The target is a DsrH-like protein from Acinetobacter proteolyticus: MEQTTLFLVQSAADQAWSDLVKMAQSDDCIVLIGDAAIKVTRSITAAYSNIYCLNNEHSLIVEELRAEILAIDYAQLADLSLKFKRCISLK

The starting binder is an antibody Fv with a heavy and a light chain: VH: QVQLVQSGAEVKKPGASVKVSCKAFGYTFTKYVIHWVRQAPGQGLEWVGWISPGSGGTKYAQKFQGRVTMTRDTSISTAYMELSRLRSDDTAVYYCARLAQPGGSYFLDVWGQGTMVTVSS VL: DIQMTQSPSSVSASVGDRVTIACRASQDILINLNWYQQRPGKAPQLLIYAASNLQSGVPSRFSGSGSGTDFTLTINSLQPEDFATYYCQQSFNRKLTFGGGTKLEIK

This is the structural model for those sequences.
């Protein structure tokens, strides 16, 4: 099936990352929001192909990983949310 | 002014390795991901992988996993692609290209001139 | 992985003609689709990004449209310099994939 799961990671808590790793497949879509964008590590960017953050938060990503994460605006986020069968928020 | 300059053509035998270089000019090398794309004679474009010069992080197409290694030397603004255990169907022009991301859009805006790699017995 | 299917694989056309090239993605990529032009013996050059935006210096006879899975490149009033191969490429993720190409030949 072409449409996979959209994960909104809104927290940097260990449980949020653990839940993400347990639930997400490598081709699932992941949007990092707030503290998640600040705290994202290479283990996440290496594991998943489709990682985004909000455009206004892209500069919060640690510099060495910043080019690896794609920025989207709120309109693009809304479009993503409407096009996936499952949308899961990890808080 | 912004450009990518690649190393010269290579002729290799099956089983050998080749290392192609891609030197960046006119921009901050560590701010842009470098993609490698190849094109066999008369064929289309095939993605090989990318390297992030800032982090050193890489991602390879599954087809090349285990045979390709991408590296960089930030002191000379140069990316490298090494392909090992060469076969005749690896004969292609190998391009490096920079991924631009203005305003949330992503595209390969600057391409190297290409490096012809010929693998023949 | 996201597969990109281009059609036709080649087209013969005359100067002044209107040509349409199609690209289909195996999954929804929103507007994350780019078009490249490649002249013989040269590296590809960006033509259109984000489905419909012309790169600086690209003539207005080129246009792109589409979203989701179906995309189109249109060339109005073909010029001699437009005879080249055209590739679509998804940029939804970092595992870039290209369409098979469309060779545009003079009739």
């Amino acid at each position: 099936m072409e449409q996979t799961t959209l994960f909104l990671v809104q927290s940097a808590a260990d449980q949020a990352w653990s839940d993400l790793v347990k639930m997400a497949q490598s081709d699932d879509c992941i949007v990092l929001i707030g503290d998640a964008a600040i705290k994202v590590t290479r283990s996440i960017t290496a594991a998943y192909s489709n990682i985004y953050c909000l455009n206004n938060e892209h500069s919060l990503i640690v510099e060495e990983l910043r080019a690896e994460i794609l920025a989207i605006d709120y309109a693009q986020l809304a479009d993503l949310s409407l096009k996936f069968k499952r949308c899961i928020s990890l808080k | 002014q912004v450009q990518l300059v690649q190393s010269g053509a290579e002729v290799k035998k099956p089983g050998a390795s080749v290392k192609v270089s891609c030197k960046a000019f006119g921009y901050t090398f560590t701010k842009y991901v470098i993609h490698w794309v190849r094109q066999a004679p008369g064929q289309g474009l095939e993605w090989v992988g990318w390297i992030s010069p800032g982090s050193g992080g890489t991602k390879y197409a599954q087809k090349f996993q285990g045979r390709v290694t991408m590296t960089r030397d930030t002191s000379i603004s140069t990316a490298y692609m090494e392909l090992s255990r060469l076969r005749s169907d690896d004969t292609a022009v190998y391009y490096c290209a920079r991924l631009a991301q203005p305003g949330g859009s992503y595209f390969l805006d600057v391409w190297g001139q290409g490096t012809m790699v010929t693998v023949s017995s | 992985d996201i597969q990109m299917t281009q059609s036709p694989s080649s087209v013969s056309a005359s100067v002044g003609d209107r040509v349409t090239i199609a690209c289909r993605a195996s999954q929804d990529i929103l507007i994350n689709l780019n078009w490249y032009q490649q002249r013989p013996g040269k590296a590809p050059q960006l033509l259109i990004y984000a489905a419909s935006n012309l790169q600086s210096g690209v003539p207005s006879r080129f246009s792109g449209s589409g979203s989701g899975t179906d995309f189109t490149l249109t060339i109005n009033s073909l010029q001699p310099e437009d005879f080249a191969t055209y590739y679509c490429q998804q940029s939804f993720n970092r595992k870039l994939t290209f369409g098979g190409g469309t060779k545009l030949e003079i009739k």

The site spans the target's strand residues Asn50 to Tyr52 and Leu70 to Ile72, with nearby loops and helices. In the starting model, the heavy chain gathers around target Glu64, Ala67, Glu68 and Leu70, while the light chain reaches from target Glu68 to Tyr52, Leu80 and Lys83. Residues are numbered sequentially along each chain, not by an antibody scheme. All structures and binding effects here are computed predictions, not experimental measurements.

## Step 1: Light 94

What does light Arg94Gly do in CDR-L3?

Prediction: The swap is expected to reduce affinity. The arginine hydrogen-bonds to the backbone of target Glu68 and rests against Glu68 and Leu70. Glycine has no side chain to do that work, and the variant cannot be placed reliably. The starting design remains the running best.

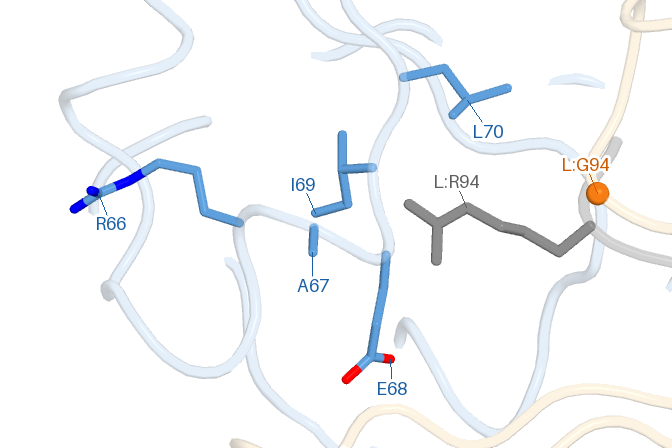
Light Arg94Gly, with the old residue in gray, the new in orange and target Arg66 to Leu70 in blue. The close-ups each come from a single predicted structure, whose polar contacts are dashed; the text goes by what most predictions agree on, which may be fewer bonds.

## Step 2: A ring at light 94

How does light Arg94Tyr compare?

Prediction: The calculation disfavors it, so arginine stays. No dependable binding geometry emerges, but the result suggests that bulk and a hydroxyl cannot replace arginine's flexible reach to the target Glu68 backbone.

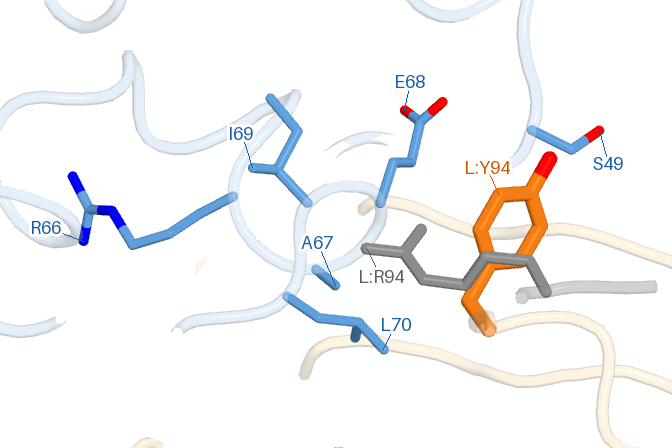
Light Arg94Tyr beside target Ser49, Glu68 and Leu70.

## Step 3: Heavy 33

What comes of heavy Val33Leu in CDR-H1?

Prediction: Predicted binding is improved, and Leu33 joins the running best. Both side chains lie against target Ala67. The longer leucine may fit more snugly over that small methyl group, though the contacts alone do not explain the gain.

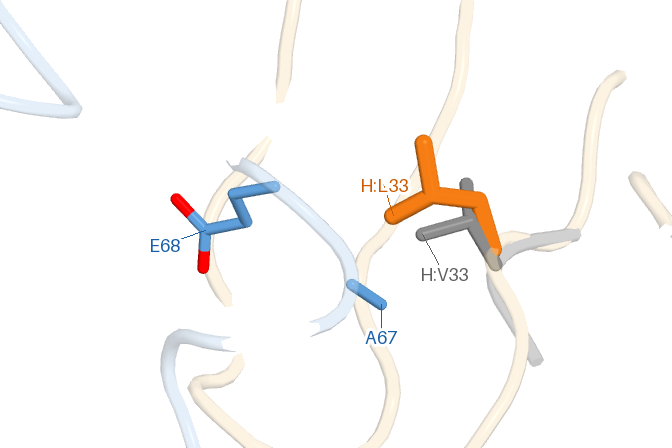
Heavy Val33Leu next to target Ala67 and Glu68.

## Step 4: Light 30

Does moving a side-chain branch, with light Leu30Ile in CDR-L1, matter?

Prediction: Predicted binding is essentially unchanged. In the running best, leucine touches target Asp79; isoleucine also reaches Leu80 and Lys83, and the heavy Gly104 backbone gains a hydrogen bond to target Gln76. The extra contacts bring no clear advantage, so leucine stays.

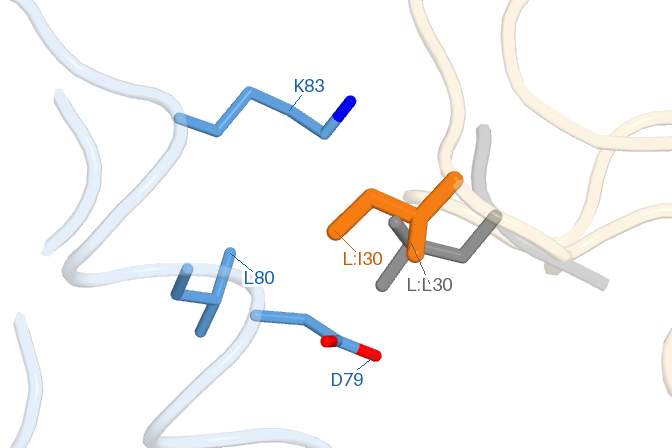
Light Leu30Ile with target Asp79, Leu80 and Lys83.

## Step 5: An indole at light 94

What about light Arg94Trp?

Prediction: It is predicted to be severely damaging and is dropped. In the running best, arginine hydrogen-bonds to the backbones of target Tyr48, Ser49 and Glu68. The variant's placement is uncertain, but a rigid indole probably cannot reproduce that network.

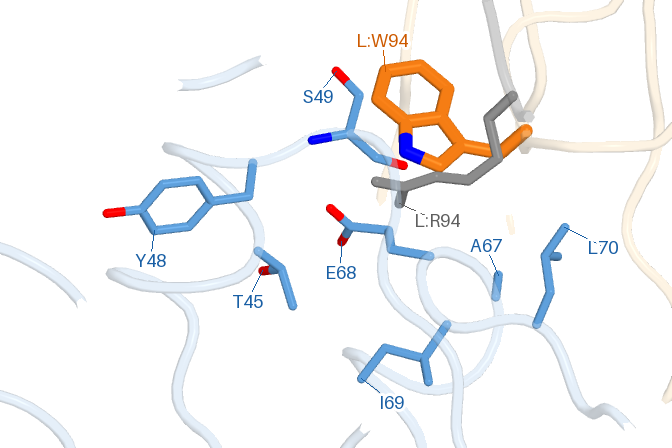
Light Arg94Trp among target Tyr48, Ser49, Glu68 and Leu70.

## Step 6: Heavy 54 and light 92

How do heavy Gly54Lys and light Phe92Val fare together?

Prediction: Predicted binding is reduced, and neither is kept. Heavy Gly54 only grazes target Glu64, while light Phe92 leans on target Leu80 and makes a backbone hydrogen bond to Tyr52. Valine may lose hydrophobic coverage, or lysine may crowd CDR-H2. With paired swaps and no trustworthy structure, the cause stays open.

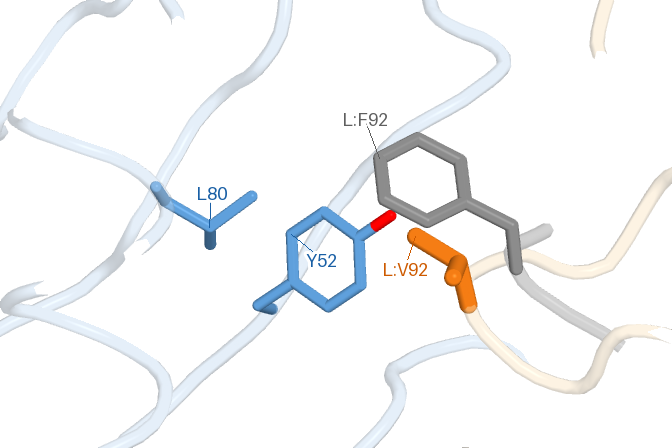
Light Phe92Val near target Tyr52 and Leu80.

## Step 7: Heavy 55 and 56

What happens when CDR-H2 takes heavy Ser55Tyr and Gly56Gln?

Prediction: The pair is disfavored by the calculation and set aside. Ser55 hydrogen-bonds to target Glu68 and, through its backbone, to Arg42 and Glu64; heavy Gly56 just brushes target Arg42. Larger residues may disturb this close approach, although the new complex is too uncertain to show how.

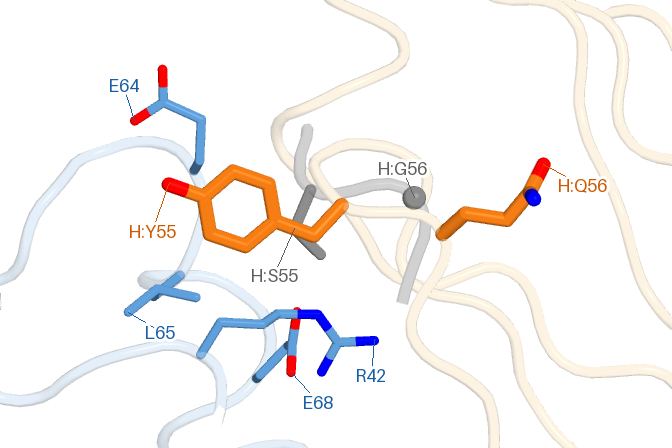
Heavy Ser55Tyr and Gly56Gln with target Arg42, Glu64 and Glu68.

## Step 8: Heavy 55 alone

What does heavy Ser55Phe do by itself?

Prediction: It is expected to reduce affinity sharply, so serine stays. Phenylalanine lacks the hydroxyl that bonds to target Glu68, and its bulk could push the loop away from Arg42 and Glu64. That is an inference, since the model settles on no clear arrangement.

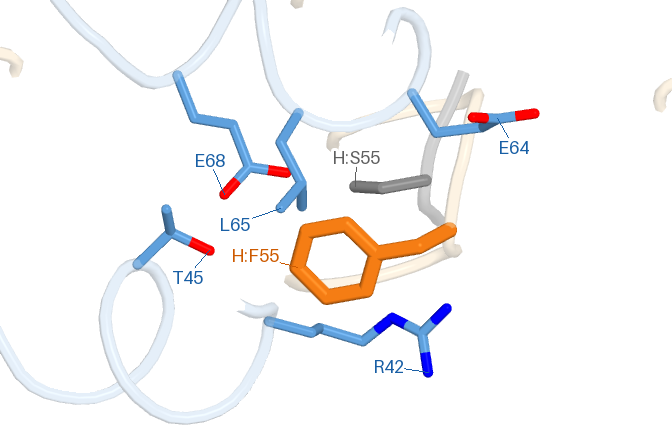
Heavy Ser55Phe beside target Arg42, Glu64 and Glu68.

## Step 9: Heavy 59 and 103

What follows from pairing heavy Lys59Phe with heavy Gly103Asp?

Prediction: The pair is predicted to be advantageous, and both enter the running best. Heavy 59 trades a hydrogen bond to the target Ala46 backbone for ring contact with Ser49, which light Arg94 now also touches. In CDR-H3, Asp103 skims target Asn55, where glycine has no steady contact. Neither swap can be credited alone.

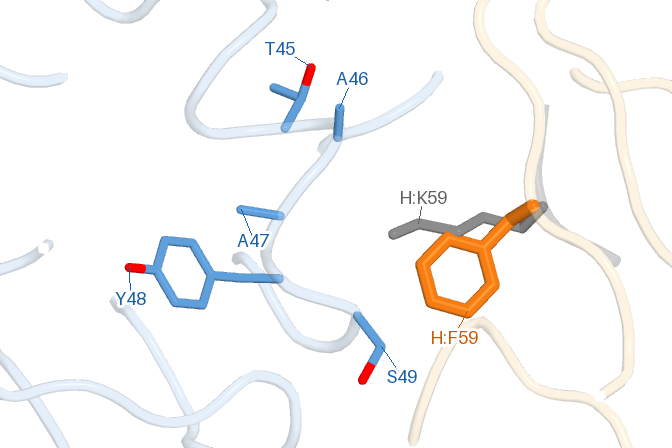
Heavy Lys59Phe alongside target Thr45 to Ser49.

## Step 10: Valine at heavy 103

How does the interface respond to heavy Asp103Val?

Prediction: The calculation favors it, and Val103 is carried forward. Where aspartate hardly reaches target Asn55, valine nestles against both Asn55 and Ile72, and heavy Gly104 gains a backbone-to-backbone hydrogen bond with target Ala71. A nonpolar branch plausibly suits Ile72, apparently outweighing lost light-chain packing against target Ser49, Leu70 and Leu80.

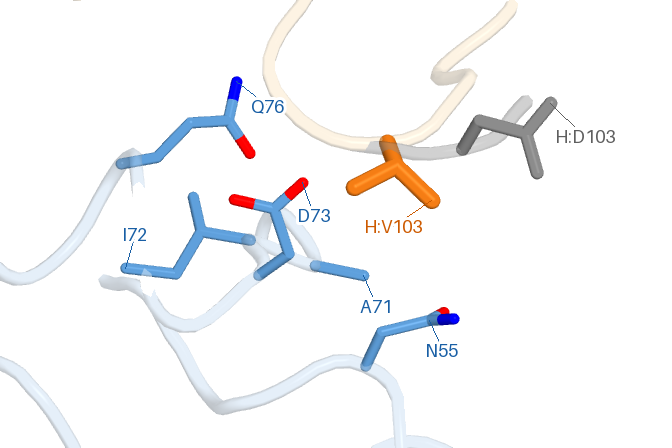
Heavy Asp103Val with target Asn55, Ala71 and Ile72.

## Step 11: Light 93

What is the effect of light Asn93Ser?

Prediction: It is predicted to be tolerated, with no clear gain, so Asn93 stays. Serine replaces packing against target Asn50 with a hydrogen bond to it. Light Arg94 gains a bond to the target Thr45 backbone but stops resting on Glu68, and these trades seem to cancel.

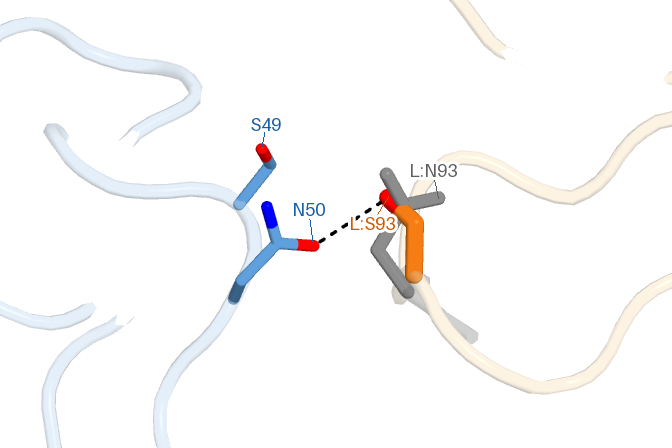
Light Asn93Ser next to target Ser49 and Asn50.

## Step 12: Heavy 55 and light 92

Where do heavy Ser55Arg and light Phe92Trp lead?

Prediction: Predicted binding is greatly reduced, and both are discarded. The swaps replace the serine bonded to target Glu68 and the ring covering target Leu80, Lys83 and Phe84. No reliable complex results. Crowding at heavy 55 would fit the earlier steps, despite the nearby acidic residues, but tryptophan may also contribute.

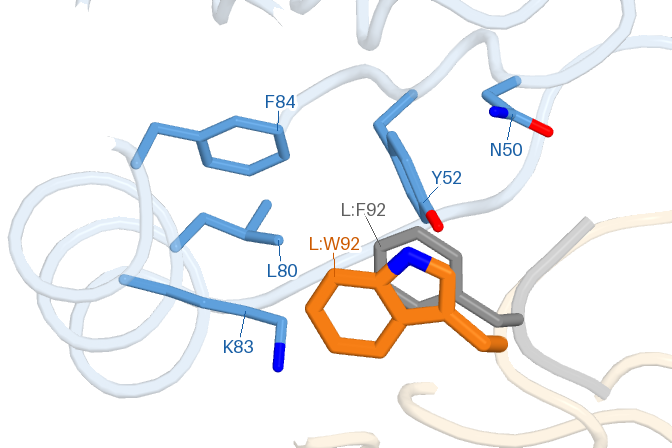
Light Phe92Trp among target Tyr52, Leu80, Lys83 and Phe84.

## Step 13: Glycine at heavy 103

What if heavy Val103Gly restores the starting residue?

Prediction: The calculation strongly disfavors it, so valine stays. Contact with target Asn55 and Ile72 disappears, as does the bond between heavy Gly104 and target Ala71. Hydrogen bonds gained elsewhere do not compensate, suggesting that valine both supplies packing and positions the loop.

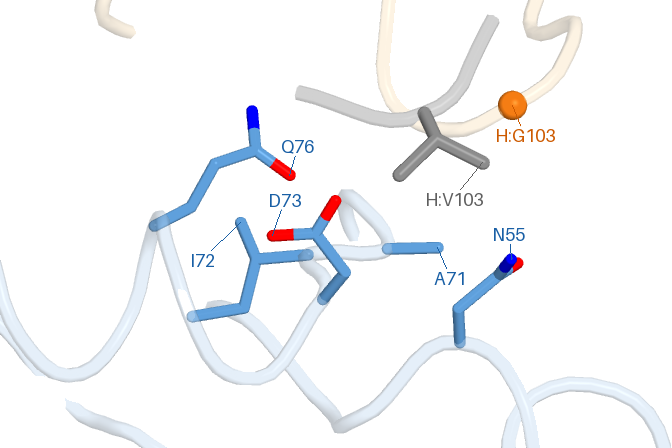
Heavy Val103Gly near target Asn55, Ala71 and Ile72.

## Step 14: Heavy 106

How does heavy Tyr106Arg play out in CDR-H3?

Prediction: It is expected to enhance affinity and becomes part of the running best. Both residues lie against target Leu70, and light Arg94 gains a hydrogen bond to the target Thr45 backbone. Arginine's charge may suit the acidic region around target Glu68, but it forms no salt bridge, so the reason is uncertain.

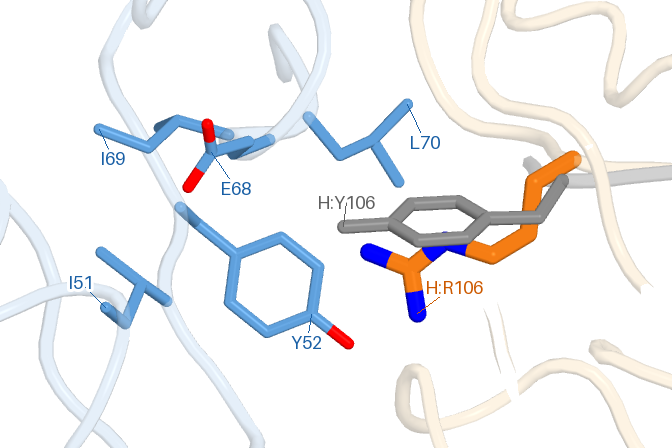
Heavy Tyr106Arg with target Tyr52, Glu68 and Leu70.

## Step 15: Heavy 102 and 106

What do heavy Pro102Arg and Arg106Tyr do together?

Prediction: They are predicted to be damaging and are not kept. Pro102 lightly touches target Leu70, whereas Arg102 finds no steady partner; heavy 106 meets Leu70 either way. Heavy Gln101 shifts its hydrogen bonding from the target Ala67 backbone to Ile69 and Ala71. Undoing the previous step could explain the loss, so proline's own role is unresolved.

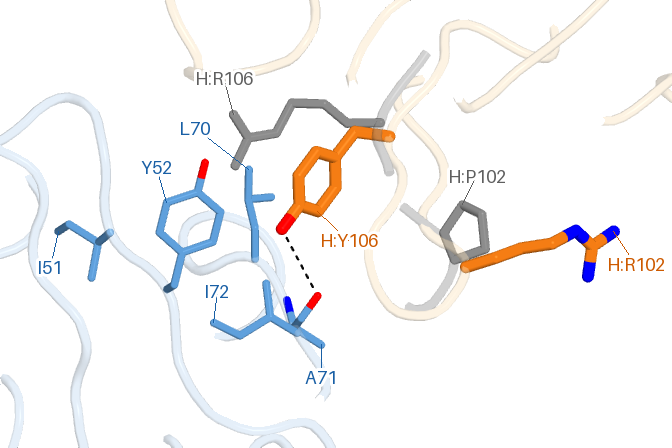
Heavy Pro102Arg and Arg106Tyr beside target Tyr52, Leu70 and Ile72.

## The resulting design

The overall best comes from step 14. It carries heavy Val33Leu, Lys59Phe, Gly103Val and Tyr106Arg, with a confidently modelled interface and predicted binding far better than the start: VH: QVQLVQSGAEVKKPGASVKVSCKAFGYTFTKYLIHWVRQAPGQGLEWVGWISPGSGGTFYAQKFQGRVTMTRDTSISTAYMELSRLRSDDTAVYYCARLAQPVGSRFLDVWGQGTMVTVSS VL: DIQMTQSPSSVSASVGDRVTIACRASQDILINLNWYQQRPGKAPQLLIYAASNLQSGVPSRFSGSGSGTDFTLTINSLQPEDFATYYCQQSFNRKLTFGGGTKLEIK

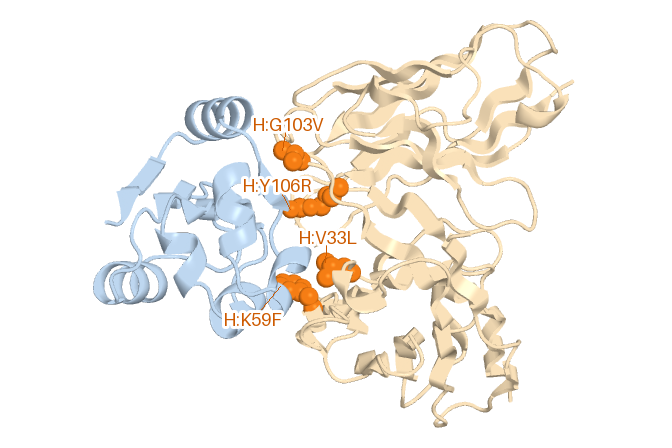
The whole final complex, with the target pale blue, the binder pale orange and side chains that differ from the start as orange spheres.

## What this target wants

The predictions favor two polar anchors around target Glu68. One is a small hydrogen-bonding serine at heavy 55, supported by heavy Ser52 and Trp50. The other is arginine at light 94, which reaches the target backbone at Thr45, Tyr48, Ser49 and Glu68.

Around these, they favor aliphatic side chains: leucine at heavy 33 against target Ala67, and especially valine at heavy 103 against target Asn55 and Ile72. At heavy 106, arginine is preferred to tyrosine over target Leu70. Phenylalanines at heavy 59 and light 92 cover target Ser49 and the Leu80 patch, respectively, though the evidence for each comes only from paired swaps.

Light 30 and 93 accept the conservative swaps tried, without predicted gain. The calculations argue against bulky residues at heavy 55, glycine or aromatic rings at light 94, and glycine or aspartate in place of valine at heavy 103.